# Fitting a minibinder to a Parcubacteria NUDIX hydrolase

This site on a NUDIX hydrolase from the Parcubacteria group posed a problem of mixed chemistry. Hydrophobic strand residues and loop tyrosines lay among charged side chains, so a binder had to cover greasy surface while satisfying nearby polar groups.

Target sequence: MKLIGIAVVILYDDNKKILMQQRGNDEKYYAGYWGCFGGHMENDETPKDALERELVEELEYKVKNPVLLVTNEFIDGDSKIVTHNFIEKYDKSQQLVQHEGKGYGWFTVDDALKLKITDLRRDTLLKARNFLDEC

Starting 75-residue minibinder: QLFDELAEDPEFLDILLDSAKDRIGASPEDAEKIRFYIENGDAEAAENDEVLRAVLEDPDTRRELMREYLILLLT

In silico complex, binder last:
């Protein structure tokens, strides 16, 4: 059994808005779609380790206390892919660095659900809304 | 199961065909042939296509395809 991990995180602010990023219009796949931050877990990484590495690379942001929303498993033959979906209160003491060629925005979850998003991302956003509603 | 997903998500079909070109050297003509079979629902032709088989029957290629796809869906 070969295991592959993916870790993603949603940052939310004091107004319960979440940070989304938009793929550039020149992207080969899902151009213009909005999504979350994160990526592939390396072999020896925990999900938090991967988020720490990815968010420094993507936003120059140091992850602090991510909370797990949902884990999804996808099995194909002898391979298992696990996605770990987190949410974290944005640490305002850190300044986010946005990269050229991408869109960025803070949205309520209900507004984010109106963006151009995939069905898998939609499911994650619904889980985030449930979390934020209980805050 | 993957055939159903290829027919239902054109972006996944594009990702698979690019993987075939990049990982096993499929020609643009091979890729267009597979696209035609899938878009027209010709399951028998698709199942017998040597290039599509090479992608789908290699566990390492399938694993990388699924990893790339899920990352694209989430990020």

The binder met the site mainly through helices 2 and 6. All structures and effects on binding were computed predictions, not measurements.

## Helix 6 and the C-terminal tip

Round 1 changed binder methionine 66 to glutamate, a large predicted loss. Met66, on helix 6, had only grazed target Ile81, and the variant could not be placed reliably. A negative charge near target Asp76 may have been repelled.

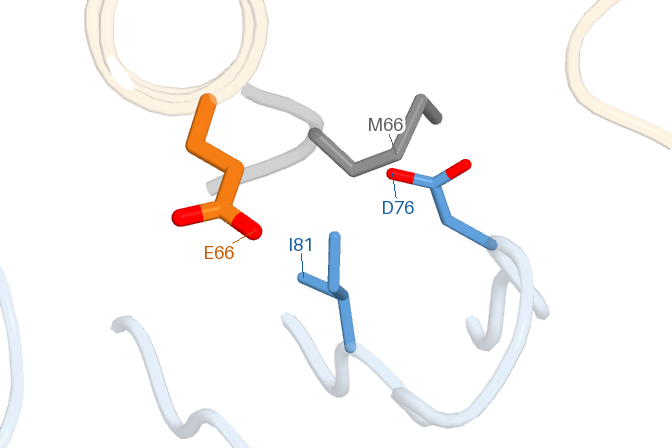
Methionine 66 to glutamate beside target Asp76 and Ile81, with the old side chain gray, the new one orange and target residues blue. These views use one predicted model apiece and draw its polar contacts as dashes; a bond that most other predictions lack is treated as absent in the text.

In round 2, threonine 75 to glutamine was predicted to diminish binding sharply. The binder's terminal threonine had hydrogen-bonded to target Arg23 and rested against Gly38. No dependable complex emerged with glutamine, perhaps because it was too long for that space.

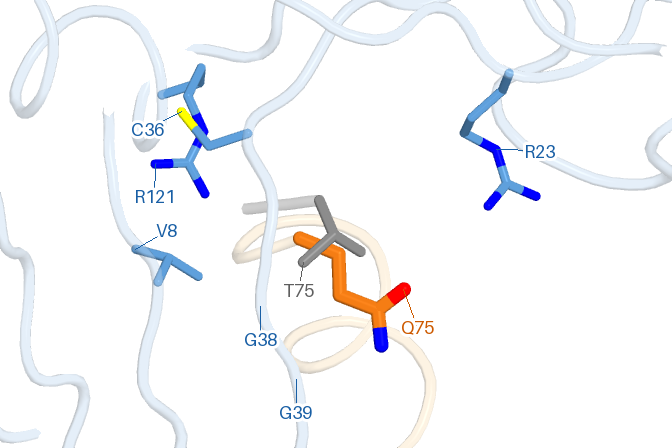
Threonine 75 to glutamine among target Val8, Arg23, Cys36, Gly38, Gly39 and Arg121.

Methionine 66 to phenylalanine gave a poorer predicted binder in round 3. The ring lay against target Asp76 and Ile81, but hydrogen bonds from binder Arg63 to target Ser79 and from binder Leu74 to target Cys36 disappeared. Its bulk may have shifted the helix.

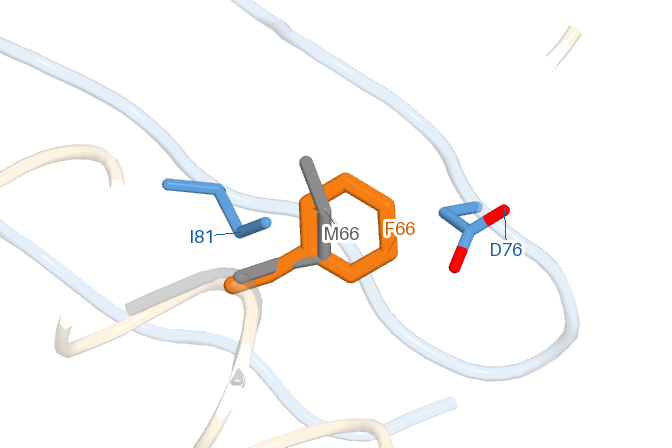
Methionine 66 to phenylalanine beside target Asp76 and Ile81.

## The target's Tyr29 and His40

Round 4, isoleucine 15 to glutamine, was predicted to be strongly deleterious. On binder helix 2, Ile15 had packed against target Tyr29, whereas the variant had no trustworthy placement. A polar amide was probably a poor substitute for hydrocarbon against that ring.

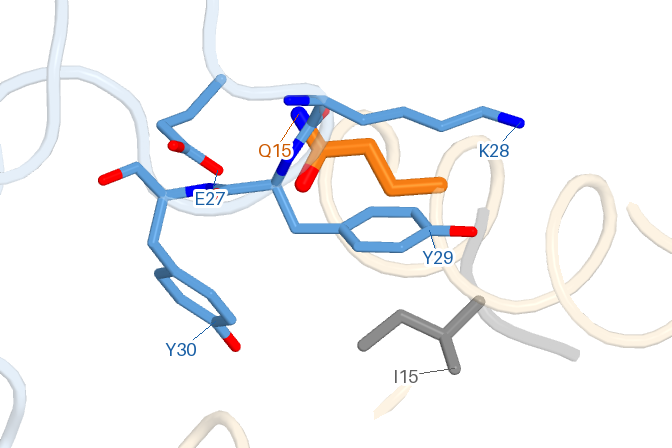
Isoleucine 15 to glutamine, overlaid on the earlier design's pose, with target Glu27, Lys28, Tyr29 and Tyr30.

Round 5, isoleucine 71 to histidine, was predicted to be beneficial, and the variant became the running best. On helix 6, Ile71 had touched target Ile6 and His40; histidine kept only His40. Binder Leu74 picked up target Ile6, binder Met66 reached target Asp76, and binder Arg67 gained a backbone hydrogen bond with target His40. These adjustments may have outweighed the hydrogen bonds lost between binder Leu74 and target Cys36, and binder Thr75 and target Arg23.

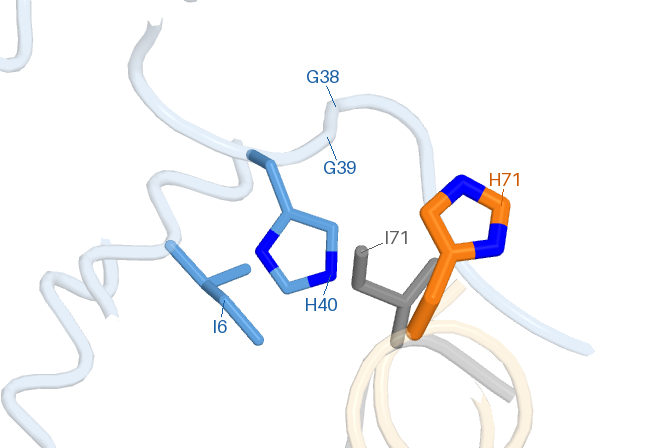
Isoleucine 71 to histidine near target Ile6, Gly38, Gly39 and His40.

Histidine 71 to leucine was predicted to be neutral in round 6, so histidine stayed. Leucine contacted target Ile6 and Gly39 as well as His40. Binder Thr75 regained its bond to target Arg23 but lost a backbone bond to Cys36, suggesting an even trade.

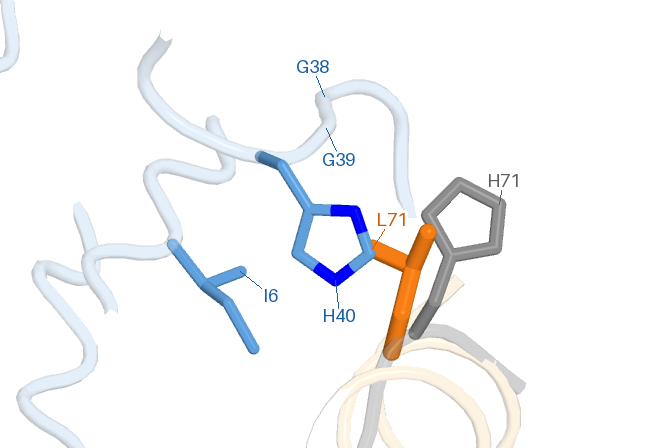
Histidine 71 to leucine near target Ile6, Gly38, Gly39 and His40.

## The target's Asp76 and Tyr30

Round 7 tried methionine 66 to phenylalanine alongside His71, for a predicted loss. The ring added target Ile81 to methionine's contact with Asp76, but binder Thr75 let go of target Cys36 and Gly38, and binder Glu11 left target Tyr29. Extra local packing again seemed to cost contacts elsewhere.

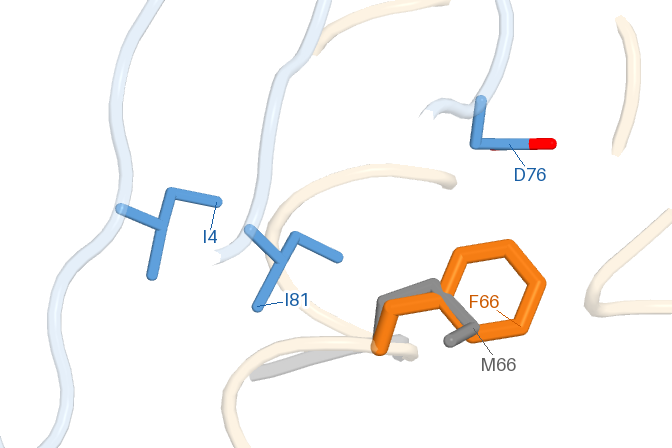
Methionine 66 to phenylalanine with target Ile4, Asp76 and Ile81.

Round 8 combined glutamine 1 to serine, leucine 2 to isoleucine and glutamate 11 to asparagine, which together were predicted to boost binding. All three entered the running best. Binder positions 1 and 2 had no lasting contact with the target before or after. On helix 2, Asn11 kept glutamate's packing against target Tyr30 and its hydrogen bond to that residue's backbone, but lost Tyr29. The contacts did not explain the gain, and no single mutation could be credited.

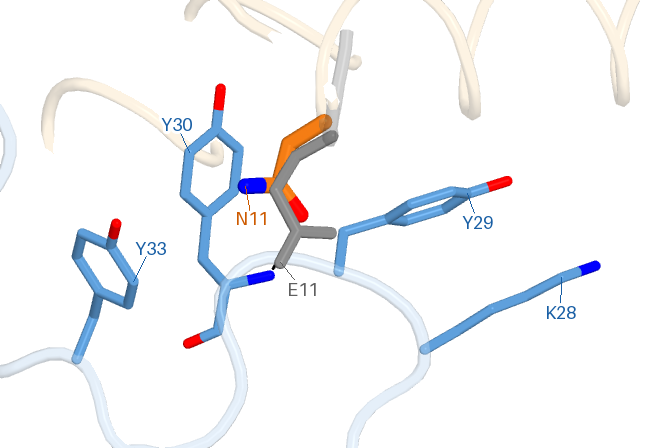
Glutamate 11 to asparagine beside target Lys28, Tyr29, Tyr30 and Tyr33.

## The contact faces of helices 6 and 2

Arginine 67 to lysine made a much poorer predicted binder in round 9. Both helix 6 residues lay against target Ile4 and His40 and had a backbone hydrogen bond with His40, so local contacts offered no explanation. Farther away, some contacts formed, while binder Arg63 lost target Lys2 and binder Thr75 lost target Cys36 and Gly38. Positive charge alone was apparently insufficient.

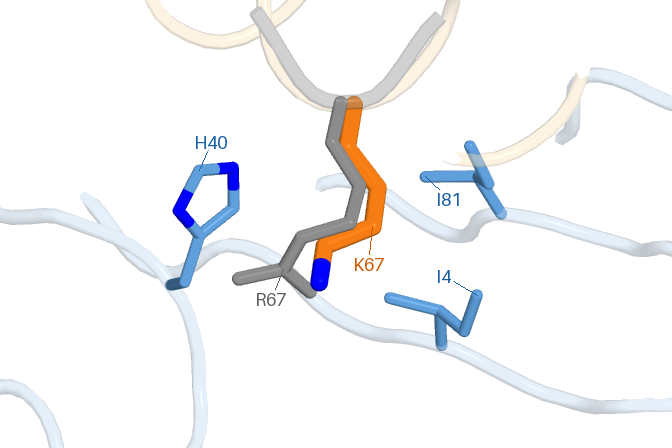
Arginine 67 to lysine with target Ile4, His40 and Ile81.

In round 10, leucine 73 to phenylalanine brought a large predicted loss. Leu73, near the end of helix 6, had bridged target Tyr30, Thr118 and Leu120. Phenylalanine held only the latter two, and binder Leu72 lost its backbone hydrogen bond to target Arg23. A flat ring probably fitted this junction less well than a branched side chain.

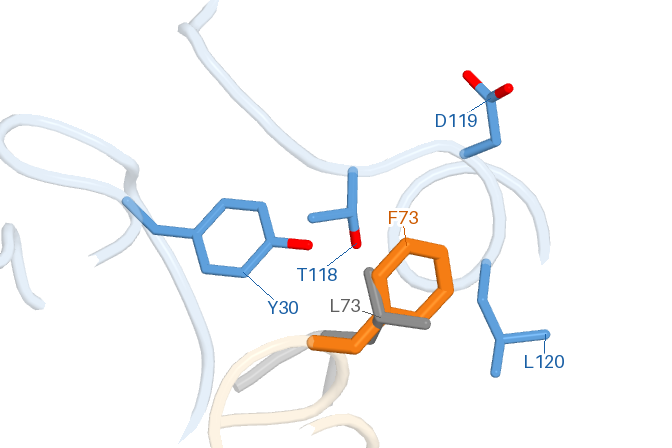
Leucine 73 to phenylalanine among target Tyr30, Thr118, Asp119 and Leu120.

Round 11 joined arginine 62 to lysine, methionine 66 to phenylalanine and leucine 72 to isoleucine, and was predicted to diminish binding greatly. Binder Arg62 had formed a salt bridge with target Asp76, which binder Met66 also touched, and binder Leu72 had packed against target Tyr29 and Tyr30. The variant's position was uncertain. Phe66 had been unfavorable alone, but its share here could not be separated.

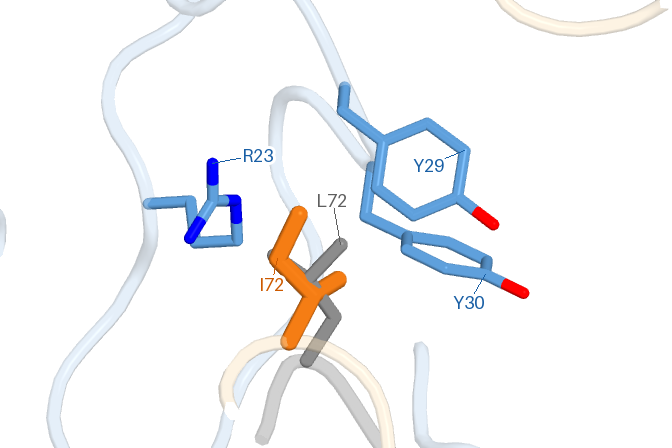
Leucine 72 to isoleucine beside target Arg23, Tyr29 and Tyr30.

Asparagine 11 to glutamate, isoleucine 15 to leucine and leucine 74 to glutamate were together predicted to be highly deleterious in round 12. No reliable complex was found. The first two positions had faced the target's tyrosines, while binder Leu74 had nestled against target Ile6, Thr83 and Leu120. Burying a charge there was a plausible cause, though it was not tested alone.

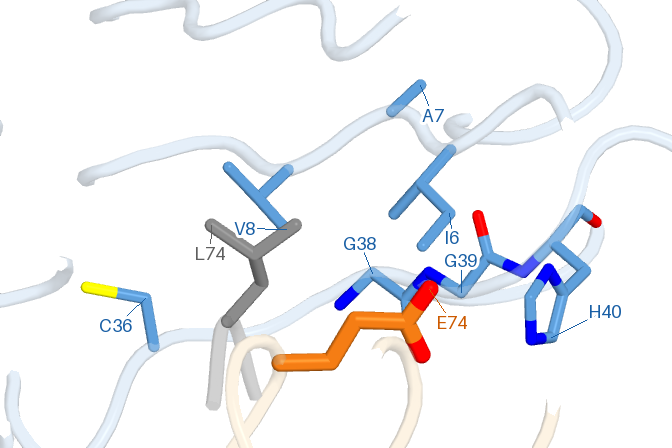
Leucine 74 to glutamate, overlaid on the earlier design's pose, with target residues including Ile6, Val8, Cys36 and His40.

Round 13 changed isoleucine 15 to valine and yielded a far poorer predicted binder. Valine still touched target Tyr29, although distant binder Thr75 lost target Cys36 and Gly38. Being one carbon smaller, valine may have covered the tyrosine less fully, but the contacts left the size of the loss unexplained.

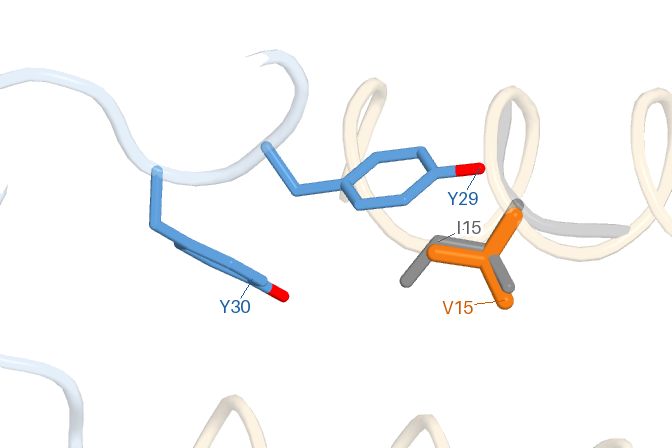
Isoleucine 15 to valine beside target Tyr29 and Tyr30.

Arginine 67 to glutamate, in round 14, was a predicted loss. Glutamate kept target Ile4 but gave up both the packing and the hydrogen bond with His40. Since lysine had also fared badly, arginine's reach and broad guanidinium group may have mattered more than its charge.

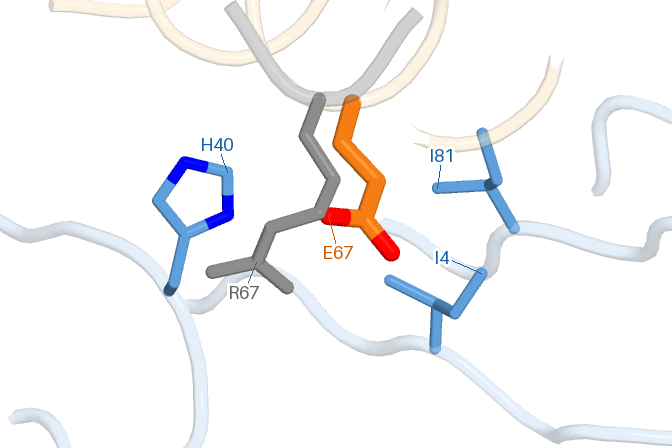
Arginine 67 to glutamate with target Ile4, His40 and Ile81.

## Around the target's Phe74 and Leu120

In round 15, leucine 70 to phenylalanine brought a predicted gain and joined the running best. On helix 6, Leu70 had by then touched only target Ile81, whereas the ring reached Phe74, Ile81 and Leu120. It probably filled this hydrophobic patch more completely. Binder Thr75 lost its backbone bond to target Cys36 here too, so that bond alone was unlikely to explain earlier losses.

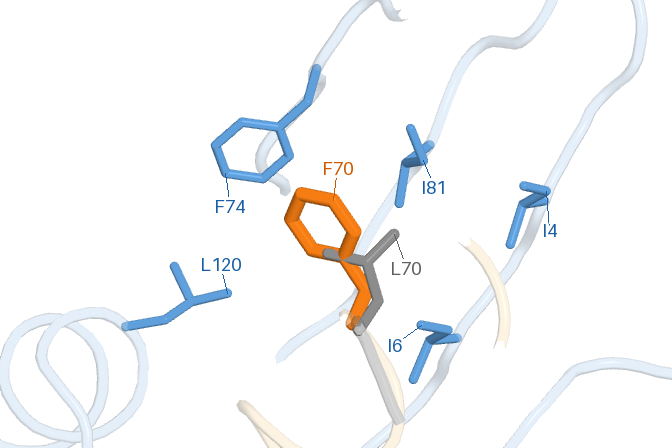
Leucine 70 to phenylalanine among target Ile4, Ile6, Phe74, Ile81 and Leu120.

Round 16 combined aspartate 14 to proline, methionine 66 to phenylalanine and leucine 73 to phenylalanine, for a large predicted loss. Binder Asp14 had leaned on target Tyr29, and the variant could not be positioned with confidence. Proline may have distorted helix 2, and each phenylalanine had already been unfavorable on its own.

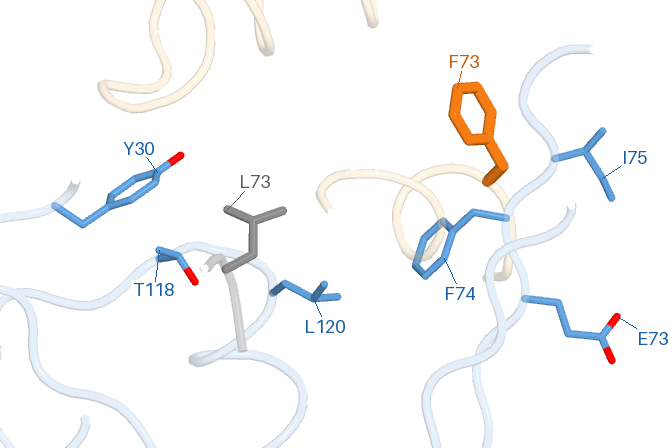
Leucine 73 to phenylalanine, overlaid on the earlier design's pose, with target residues including Tyr30, Phe74, Thr118 and Leu120.

## The whole interface

The best design overall came from round 15 and carried Ser1, Ile2, Asn11, Phe70 and His71. It was a far better predicted binder than the starting design, with a confidently modelled interface.

Final sequence: SIFDELAEDPNFLDILLDSAKDRIGASPEDAEKIRFYIENGDAEAAENDEVLRAVLEDPDTRRELMREYFHLLLT

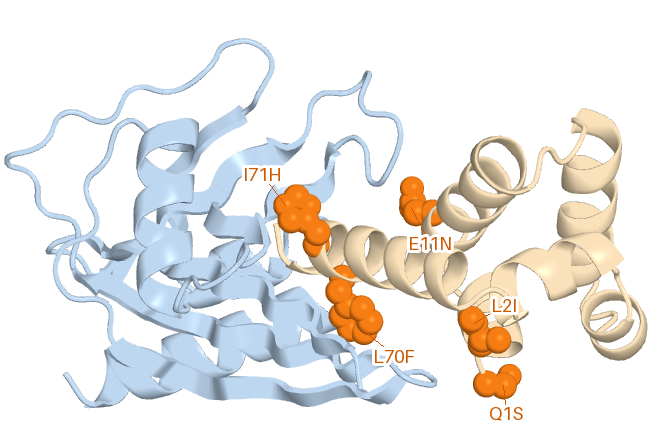
The final complex, with the target pale blue, the binder pale orange and side chains that differ from the start as orange spheres.

The predictions favored a hydrophobic face on binder helix 6, with side-chain shape matched to position. Phenylalanine at 70 suited target Phe74, Ile81 and Leu120, while leucines at 72 to 74 covered the target's tyrosines, Ile6 and Leu120. Beside target His40, they favored arginine at 67 and either histidine or leucine at 71. On helix 2, they favored isoleucine at 15 against target Tyr29. Salt bridges from binder Asp18 to target Lys28 and binder Arg62 to target Asp76 persisted, though neither was tested alone.

The predictions disfavored glutamate or phenylalanine at binder position 66, phenylalanine at 73, glutamine in place of Thr75 or Ile15, and glutamate at 67. Even conservative swaps, valine at 15 and lysine at 67, carried large predicted losses.